The target is a bacterial DUF11 domain-containing protein, possibly just one domain of it.

Target sequence: MASGKLGTADLVATTLTTIYTVPALKVASYSISVCNRTNASIALRLAESVDATPGLSEYIEYDMSIPANGVLERTGRVLDAGKLIVAYASATGISININGYEE

The site spans several strands, neighboring loops and a short helical stretch. The binder is an antibody Fv, numbered sequentially along each chain.

Starting VH and VL: VH: QVQLVQSGAEVKKPGSSVKVSCKASGGTFNDFYVSWVRQAPGQGLEWMGGIEPAFGTANYAQKFQGRVTITADESSAYMELSSLRSEDTAVYYCATNDPEKSYHTMFYWGQGTLVTVSS VL: DIQMTQSPSTLSASVGDRVTITCRASQNLLGALAWYQQKPGKAPNLLIYKASRLQTGVPSRFSGSGSGTEFTLTISSLQPDDLATYYCQQLYSGFTFGQGTKVEVK

Co-folded model of the target and the binder:
């Protein structure tokens, strides 16, 4: 059973990035923490996806404006084996951290 | 659902530049990822780069970094290749994803634009 | 760059044969793999996306399978209309194509 820090990333502008993949035979319960480190708003996409190329129905945030120096928290998320957390930002300066448990 | 129409064939001299356009119709272009792919005669497919028009930031294949510039507006994408050589003779395609299904996969293809580089 | 190795480069088969084309990646693609068909003088056509999902309008004799680093395109019963060159493409990073497989009829 894994617990704690499951994934982390510093997003590069307009680059689709896989943050975390749920290991085989596991279920992950997790939270997503997002931080905008810049003085400008940044558009953010977050997907819970079956693969690294999300379709529109897989997004839980789509071009959400994260204000300058702002934050976003998503809690109580559960994903099954092989599923991915994928992110995309309009500009560089977004930190993402995934914390939780794998069982 | 999107239809892509490319600009016409071009004949260019070595050392010059070419700019190929790709126009979308029948929907919003803002959600699309637009890719550029080329194919030299008798050869395979080569991804050159792509762009999401909404944000205007392009990604490039390493081979073309420094020679290719990809830009877009709401309904059109453009690919400019500089310092042309005879090896750049190829058909150049634009293609888009289907946002509902996949982010980068090339669902819809333009008709292709033949660029011939000769003295 | 992620290297894509496609095999065979050419194959000869009869109408009705089961045809299998393999694509190997130098690293895990996390399901980001597509297959295309290209007939001479035409733009490529998407067959399979996300490794195994059939695109609308593609005949059901086409199927995709595989995960991780190894992927297969299968034509269950080759038809004359299937004579073409087939390409795989990874969509994880850098979006490189396989070298292509030319399918010919005996």
């Amino acid at each position: 059973m894994a617990s704690g820090k499951l994934g982390t990333a510093d997003l590069v502008a307009t680059t689709l990035t896989t943050i975390y993949t749920v290991p085989a035979l596991k279920v992950a319960s997790y939270s997503i923490s997002v931080c905008n480190r810049t003085n400008a708003s940044i558009a953010l996409r977050l997907a819970e996806s079956v693969d690294a190329t999300p379709g529109l129905s897989e997004y839980i945030e789509y071009d959400m404006s994260i204000p300058a120096n702002g934050v976003l928290e998503r809690t109580g998320r559960v994903l099954d084996a092989g599923k991915l957390i994928v992110a995309y930002a309009s500009a560089t300066g977004i930190s993402i951290n995934i914390n939780g448990y794998e069982e | 659902q999107v239809q892509l129409v490319q600009s016409g064939a071009e004949v260019k001299k070595p050392g010059s530049s070419v700019k190929v356009s790709c126009k979308a119709s029948g929907g919003t272009f803002n959600d699309f990822y637009v890719s550029w792919v080329r194919q030299a005669p008798g050869q395979g497919l080569e991804w050159m780069g792509g762009i999401e028009p909404a944000f205007g930031t392009a990604n490039y294949a390493q081979k073309f970094q420094g020679r290719v510039t990809i830009t877009a507006d709401e309904s059109s994408a453009y690919m400019e290749l500089s310092s042309l050589r005879s090896e750049d003779t190829a058909v150049y395609y634009c293609a888009t994803n289907d946002p509902e299904k996949s982010y980068h996969t090339m669902f819809y293809w333009g008709q292709g634009t033949l660029v011939t580089v000769s003295s | 760059d992620i290297q894509m190795t496609q095999s065979p480069s050419t194959l000869s088969a009869s109408v009705g044969d089961r045809v299998t084309i393999t694509c190997r990646a130098s690293q895990n693609l996390l399901g980001a793999l597509a297959w295309y068909q290209q007939k001479p003088g035409k733009a490529p056509n998407l067959l399979i996306y996300k490794a195994s999902r059939l695109q609308t309008g593609v005949p059901s004799r086409f199927s995709g399978s595989g995960s991780g680093t190894e992927f297969t395109l299968t034509i269950s019963s080759l038809q004359p209309d299937d004579l073409a060159t087939y390409y795989c493409q990874q969509l994880y990073s850098g979006f490189t194509f396989g070298q292509g497989t030319k399918v010919e009829v005996k």

At the start, CDR-H2 lies against target T14, A43, R45, Y88 and S90, while CDR-H3 and VL meet the stretch from target D51 to E58 and the nearby L16, T18 and L84. All structures and outcomes here are computed, and none is confirmed by experiment.

The first design is VH F55->M / VL L91->Y. VH F55 packs against target A43, Y88 and S90, while VL L91 only grazes target T53. Predicted binding is greatly impaired relative to the starting design. No reliable pose emerges. Losing a flat ring or crowding T53 could each be responsible.

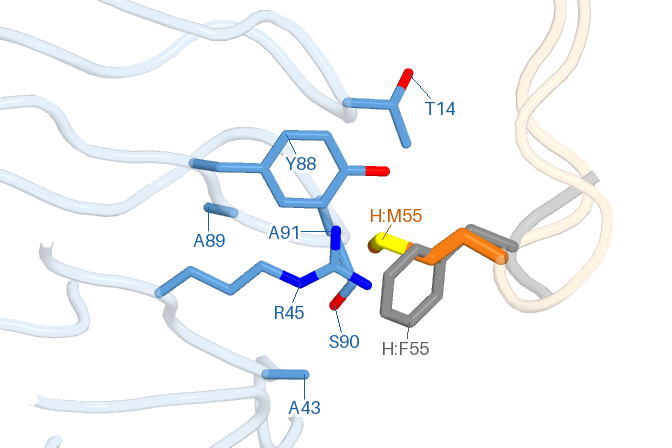
VH F55->M on the earlier pose near target A43, Y88 and S90, with the old side chain gray, the new orange and target residues blue. The close-ups each come from a single predicted structure, whose polar contacts are dashed; some don't hold up in repeat predictions, and the text doesn't count them.

VH E100->M replaces an acid that brushes target G55 and L56. The computed verdict is destabilizing for binding. The Fv docks differently, with methionine only skimming target V50, D80 and K83, so the glutamate may help set the loop's orientation.

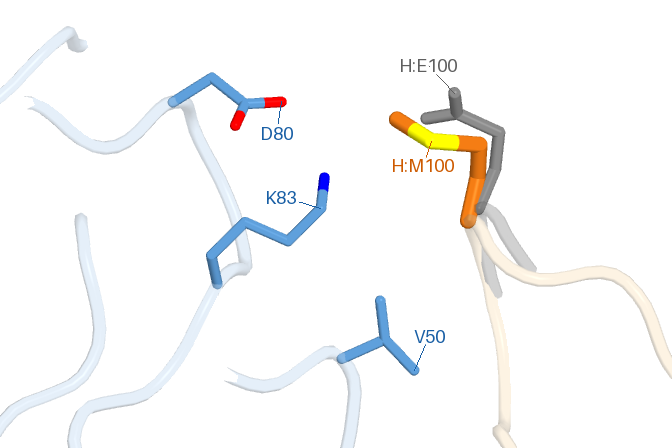
VH E100->M, with the old binder laid onto the new pose, near target V50, D80 and K83.

VH F55->W enlarges the ring lying on target A43, Y88 and S90. The predicted outcome is an improvement in binding, and this design becomes the incumbent. Tryptophan keeps those contacts and adds target R45, D63 and A89, probably because its broader face covers more of the strands. Nearby, VH E52 now packs on target Y88, VH T57 trades packing for a hydrogen bond to target T14, and VH Y103 hydrogen-bonds to target R45.

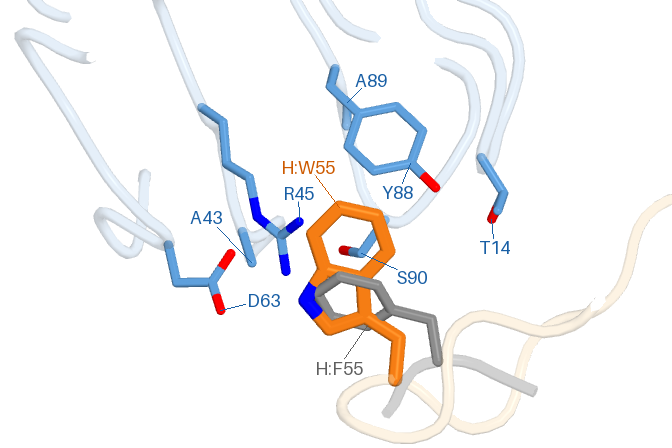
VH F55->W among target A43, R45, D63, Y88, A89 and S90.

VH P53->G changes a CDR-H2 residue with no lasting target contact. With it, modelled binding is severely impaired against the incumbent. Glycine makes no contact either, and the pose changes. Proline's rigidity plausibly holds VH E52 and W55 in place.

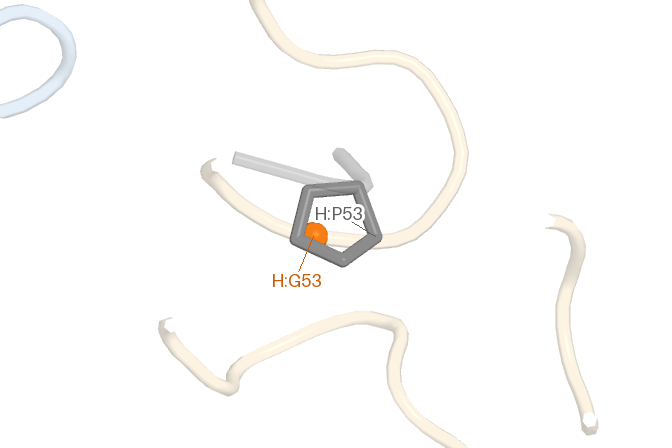
VH P53->G, with the old binder laid onto the new pose and no target residue close enough to draw.

VL F95->P alters a CDR-L3 position that also stays off the target. The edit is predicted to destabilize binding. Proline gains no contact, so the interface offers no explanation; loop shape or packing between the chains may suffer.

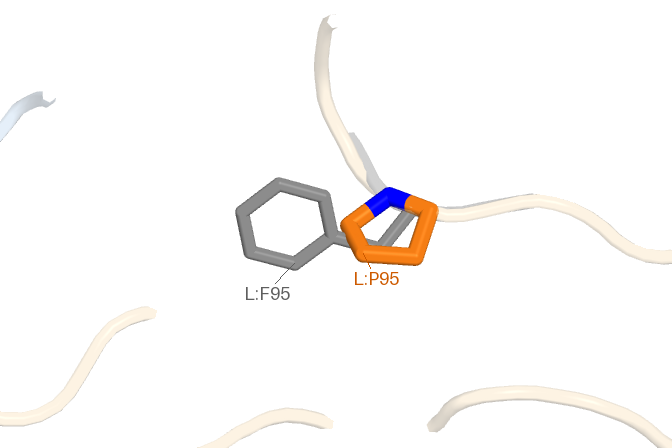
VL F95->P, with no target residue close enough to draw.

Next is VH H104->F / VL K50->N. The histidine rests on target L16; the lysine forms salt bridges with target D51 and E58 and hydrogen-bonds to the T53 backbone. The computed outcome is a steep decline in binding. The complex has no dependable pose. Removing a positive charge beside two acids is a plausible cause, though the phenylalanine may contribute.

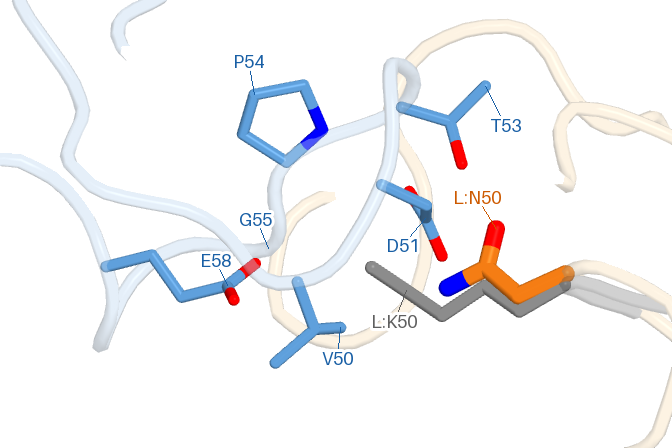
VL K50->N on the earlier pose, near target D51, T53 and E58.

In VL A51->V / VL L91->V, the alanine has no steady target contact and the leucine grazes target T53. Predicted binding improves, and both edits pass into the incumbent. The valines have much the same contacts as before, but VL K50 gains a hydrogen bond to target T53. Subtle repositioning of the VL loops may be the reason, and neither edit can be credited alone.

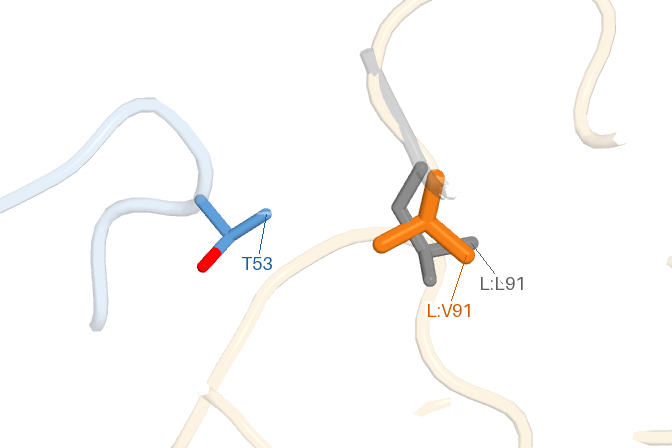
VL L91->V beside target T53.

VH N59->D / VH P99->L changes two contact residues. The asparagine packs on target T14 and hydrogen-bonds to its backbone; the proline packs on target L56 and pairs with it backbone to backbone. The modelled verdict is strongly destabilizing. Aspartate scarcely reaches T14, and leucine keeps the backbone bond but loses the packing. Either loss could account for the result.

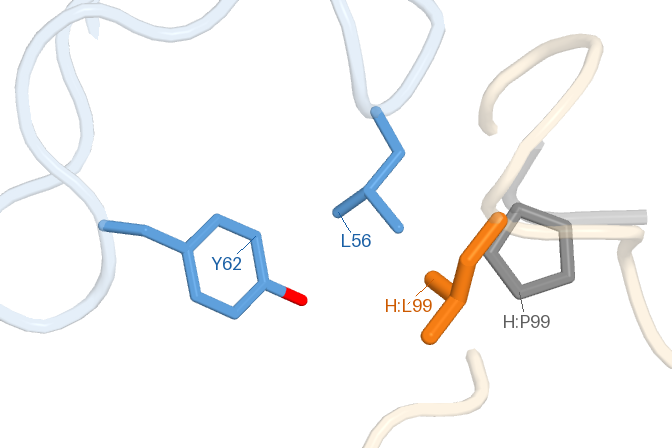
VH P99->L near target L56 and Y62.

VH T57->V removes the hydroxyl from a residue that both packs on and hydrogen-bonds to target T14. The expected outcome is a decline in binding. Valine keeps only the packing, while VH N59 swaps its own packing on T14 for a hydrogen bond. The two side chains are similar in shape, which points to the hydroxyl as the useful feature.

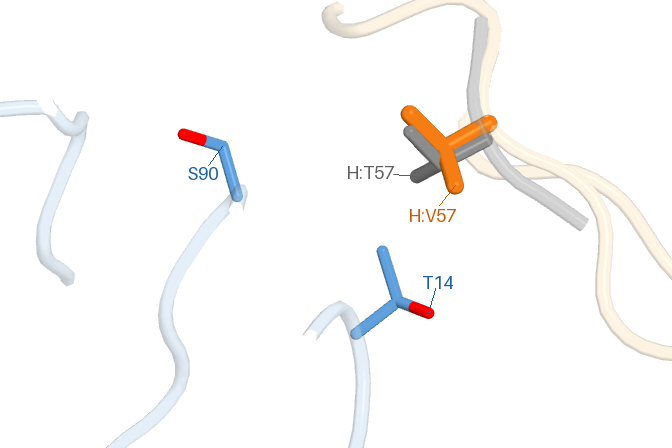
VH T57->V near target T14 and S90.

VH S102->M replaces a serine hydrogen-bonded to target T53. Predicted binding falls far below the incumbent's. Methionine finds no steady contact, VH H104 moves onto target Y88, and CDR-H2 loses hydrogen bonds to target T14 and D63 while gaining one to the S90 backbone. The longer side chain probably cannot fit where serine sits.

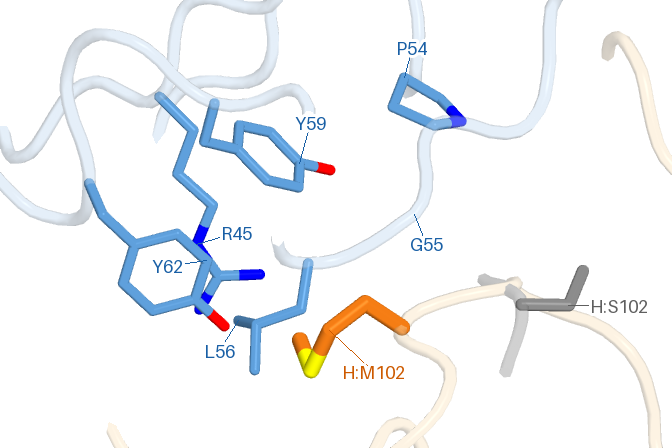
VH S102->M, with the old binder laid onto the new pose, near target P54, G55 and L56.

VH S102->D puts a short acid in place of the same hydrogen-bonding serine. The computed verdict is sharply destabilizing. Aspartate packs on target T53 without the bond, and despite a few new contacts elsewhere, VH W55 loses its hold on target R45 and D63. Both replacements suggest a need for a small, neutral hydrogen-bond donor.

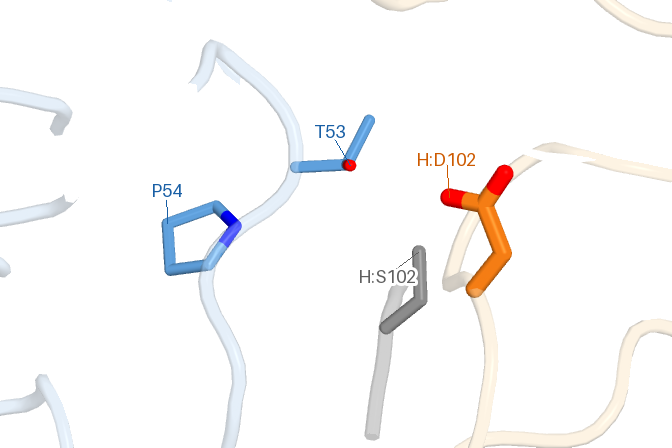
VH S102->D beside target T53 and P54.

In VL L30->G / VL Y92->R, the leucine packs on target T18 and L84 and shares a backbone hydrogen bond with target A52, on which the tyrosine packs. The predicted outcome is a large decline in binding. No pose is trustworthy, perhaps because both nonpolar contact surfaces on this flank go at once.

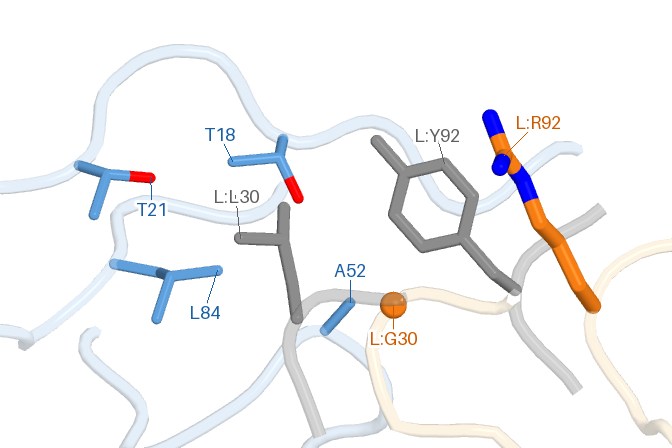
VL L30->G / VL Y92->R near target T18, T21, A52 and L84.

VH K101->R / VL L30->R changes that leucine along with a lysine that skims target T53 and G55. Modelled binding is impaired relative to the incumbent. VH R101 behaves like the lysine, while VL R30 keeps target A52 and L84 but loses T18. Packing by VH N59 and P99 also lapses. Leucine may suit this patch better, though neither design tests it alone.

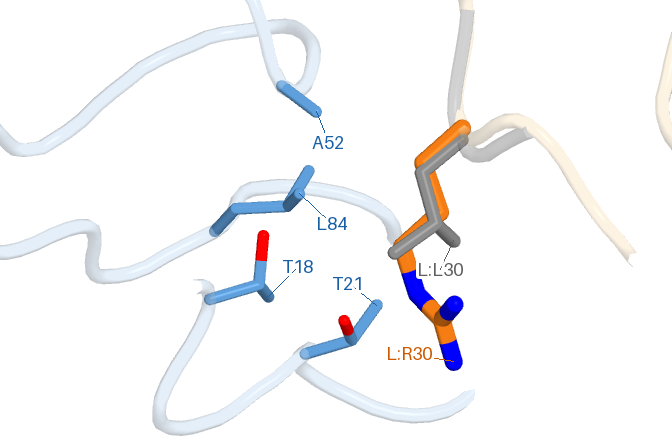
VL L30->R near target T18, T21, A52 and L84.

VL R53->W replaces an arginine in slight contact with target V50. The edit is computed to be roughly neutral for binding and is not kept. Tryptophan makes no steady contact, suggesting a peripheral position.

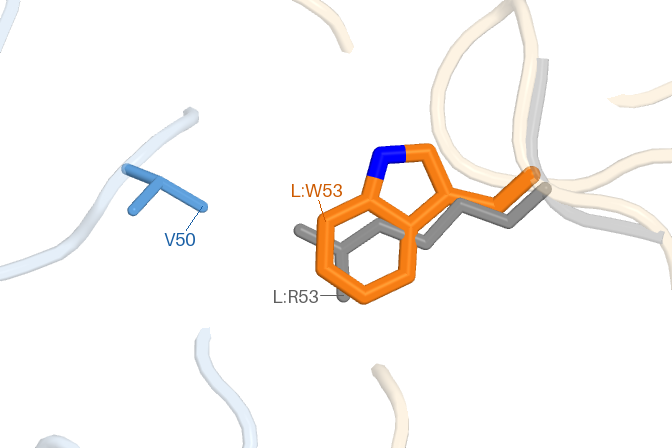
VL R53->W near target V50.

VH A54->G removes a methyl group that brushes target R45 and D63. Essentially no change in binding is predicted, and the incumbent stands. Glycine loses those faint contacts, which apparently contribute little.

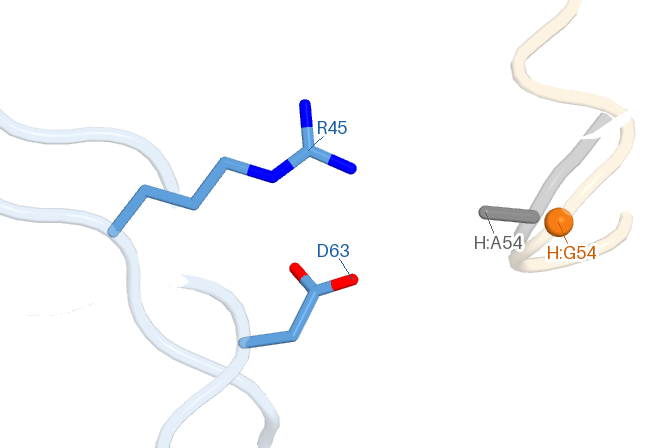
VH A54->G near target R45 and D63.

VH Y103->A removes a ring that packs on target L16 and Y88 and hydrogen-bonds to R45, from a residue whose backbone pairs with target T53 and P54. Predicted binding is improved, making this design the incumbent. Alanine keeps both backbone bonds and packs on T53, while VL K50 gives up a hydrogen bond to T53 and regains its salt bridge with target E58. The backbone pairing seems to be what counts, and the ring may crowd it.

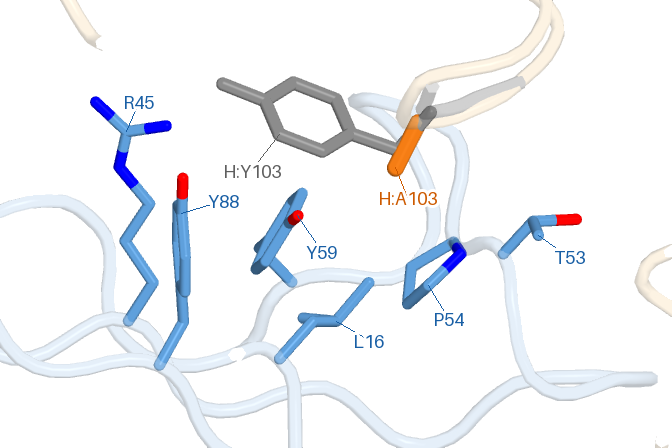
VH Y103->A among target L16, R45, T53, P54 and Y88.

VH W55->H shrinks a ring that now covers target T14, A43, R45, D63, Y88, A89 and S90 and hydrogen-bonds to D63. The modelled verdict is destabilizing. Histidine keeps that bond but packs only on Y88 and S90, and VH T57 and N59 lose their hydrogen bonds to T14. As with phenylalanine, a smaller ring seems to cover too little of the patch.

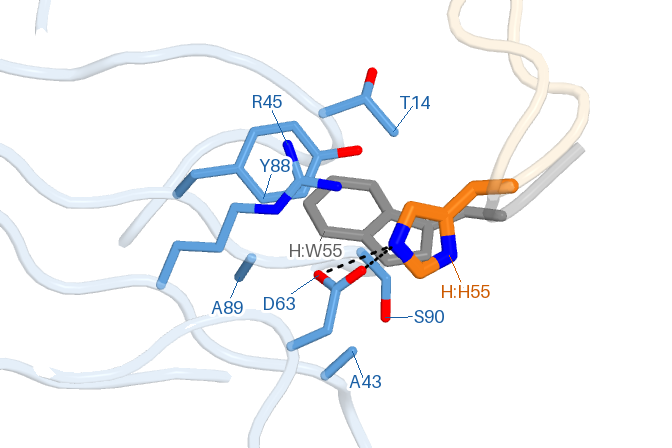
VH W55->H among target T14, A43, R45, D63, Y88 and S90.

VH N30->H changes a CDR-H1 residue that lightly touches target R45 and Y62. Binding is expected to stay about the same, and the edit is not kept. Histidine has no lasting contact, consistent with a position on the rim.

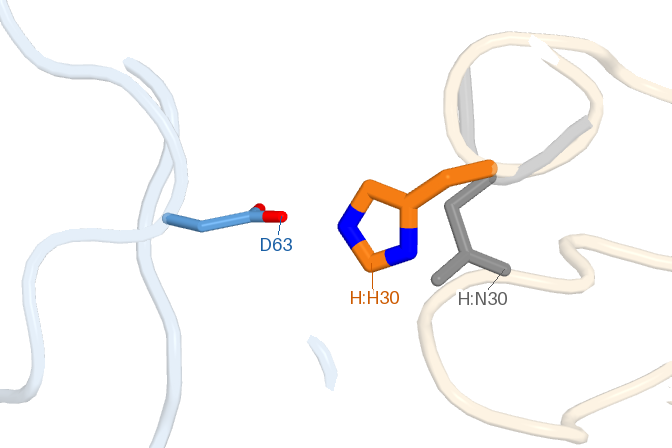
VH N30->H near target D63.

The best design carries VH F55->W / VH Y103->A / VL A51->V / VL L91->V. Its predicted binding is far better than that of the start, and its interface is modelled with confidence.

Final VH and VL: VH: QVQLVQSGAEVKKPGSSVKVSCKASGGTFNDFYVSWVRQAPGQGLEWMGGIEPAWGTANYAQKFQGRVTITADESSAYMELSSLRSEDTAVYYCATNDPEKSAHTMFYWGQGTLVTVSS VL: DIQMTQSPSTLSASVGDRVTITCRASQNLLGALAWYQQKPGKAPNLLIYKVSRLQTGVPSRFSGSGSGTEFTLTISSLQPDDLATYYCQQVYSGFTFGQGTKVEVK

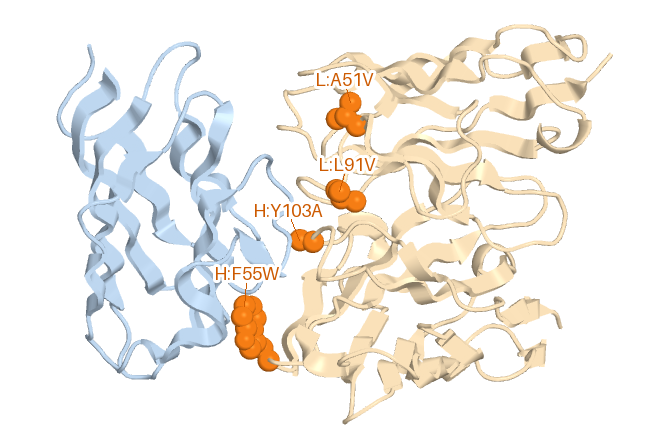
The final complex, with the target pale blue, the binder pale orange and side chains that differ from the start as orange spheres.

The predictions favor a broad aromatic, VH W55, over target A43, R45, D63 and Y88 to S90. Beside it belong the acid VH E52, paired with target R45, and the neutral polar VH T57 and N59, bonded to target T14. CDR-H3 does best pairing its backbone with target T53, P54 and L56, with proline at VH 99, a small hydroxyl at VH 102 and alanine rather than tyrosine at VH 103.

On evidence from paired edits only, the predictions also favor the positive VL K50 facing target D51 and E58, nonpolar packing by VL L30 and Y92 around target T18, A52 and L84, and the valines at VL 51 and 91. They disfavor smaller rings at VH 55, bulk or negative charge at VH 102, and the replacements tried for VH P53, VH E100 and VL F95, which appear to matter despite little or no contact with the target.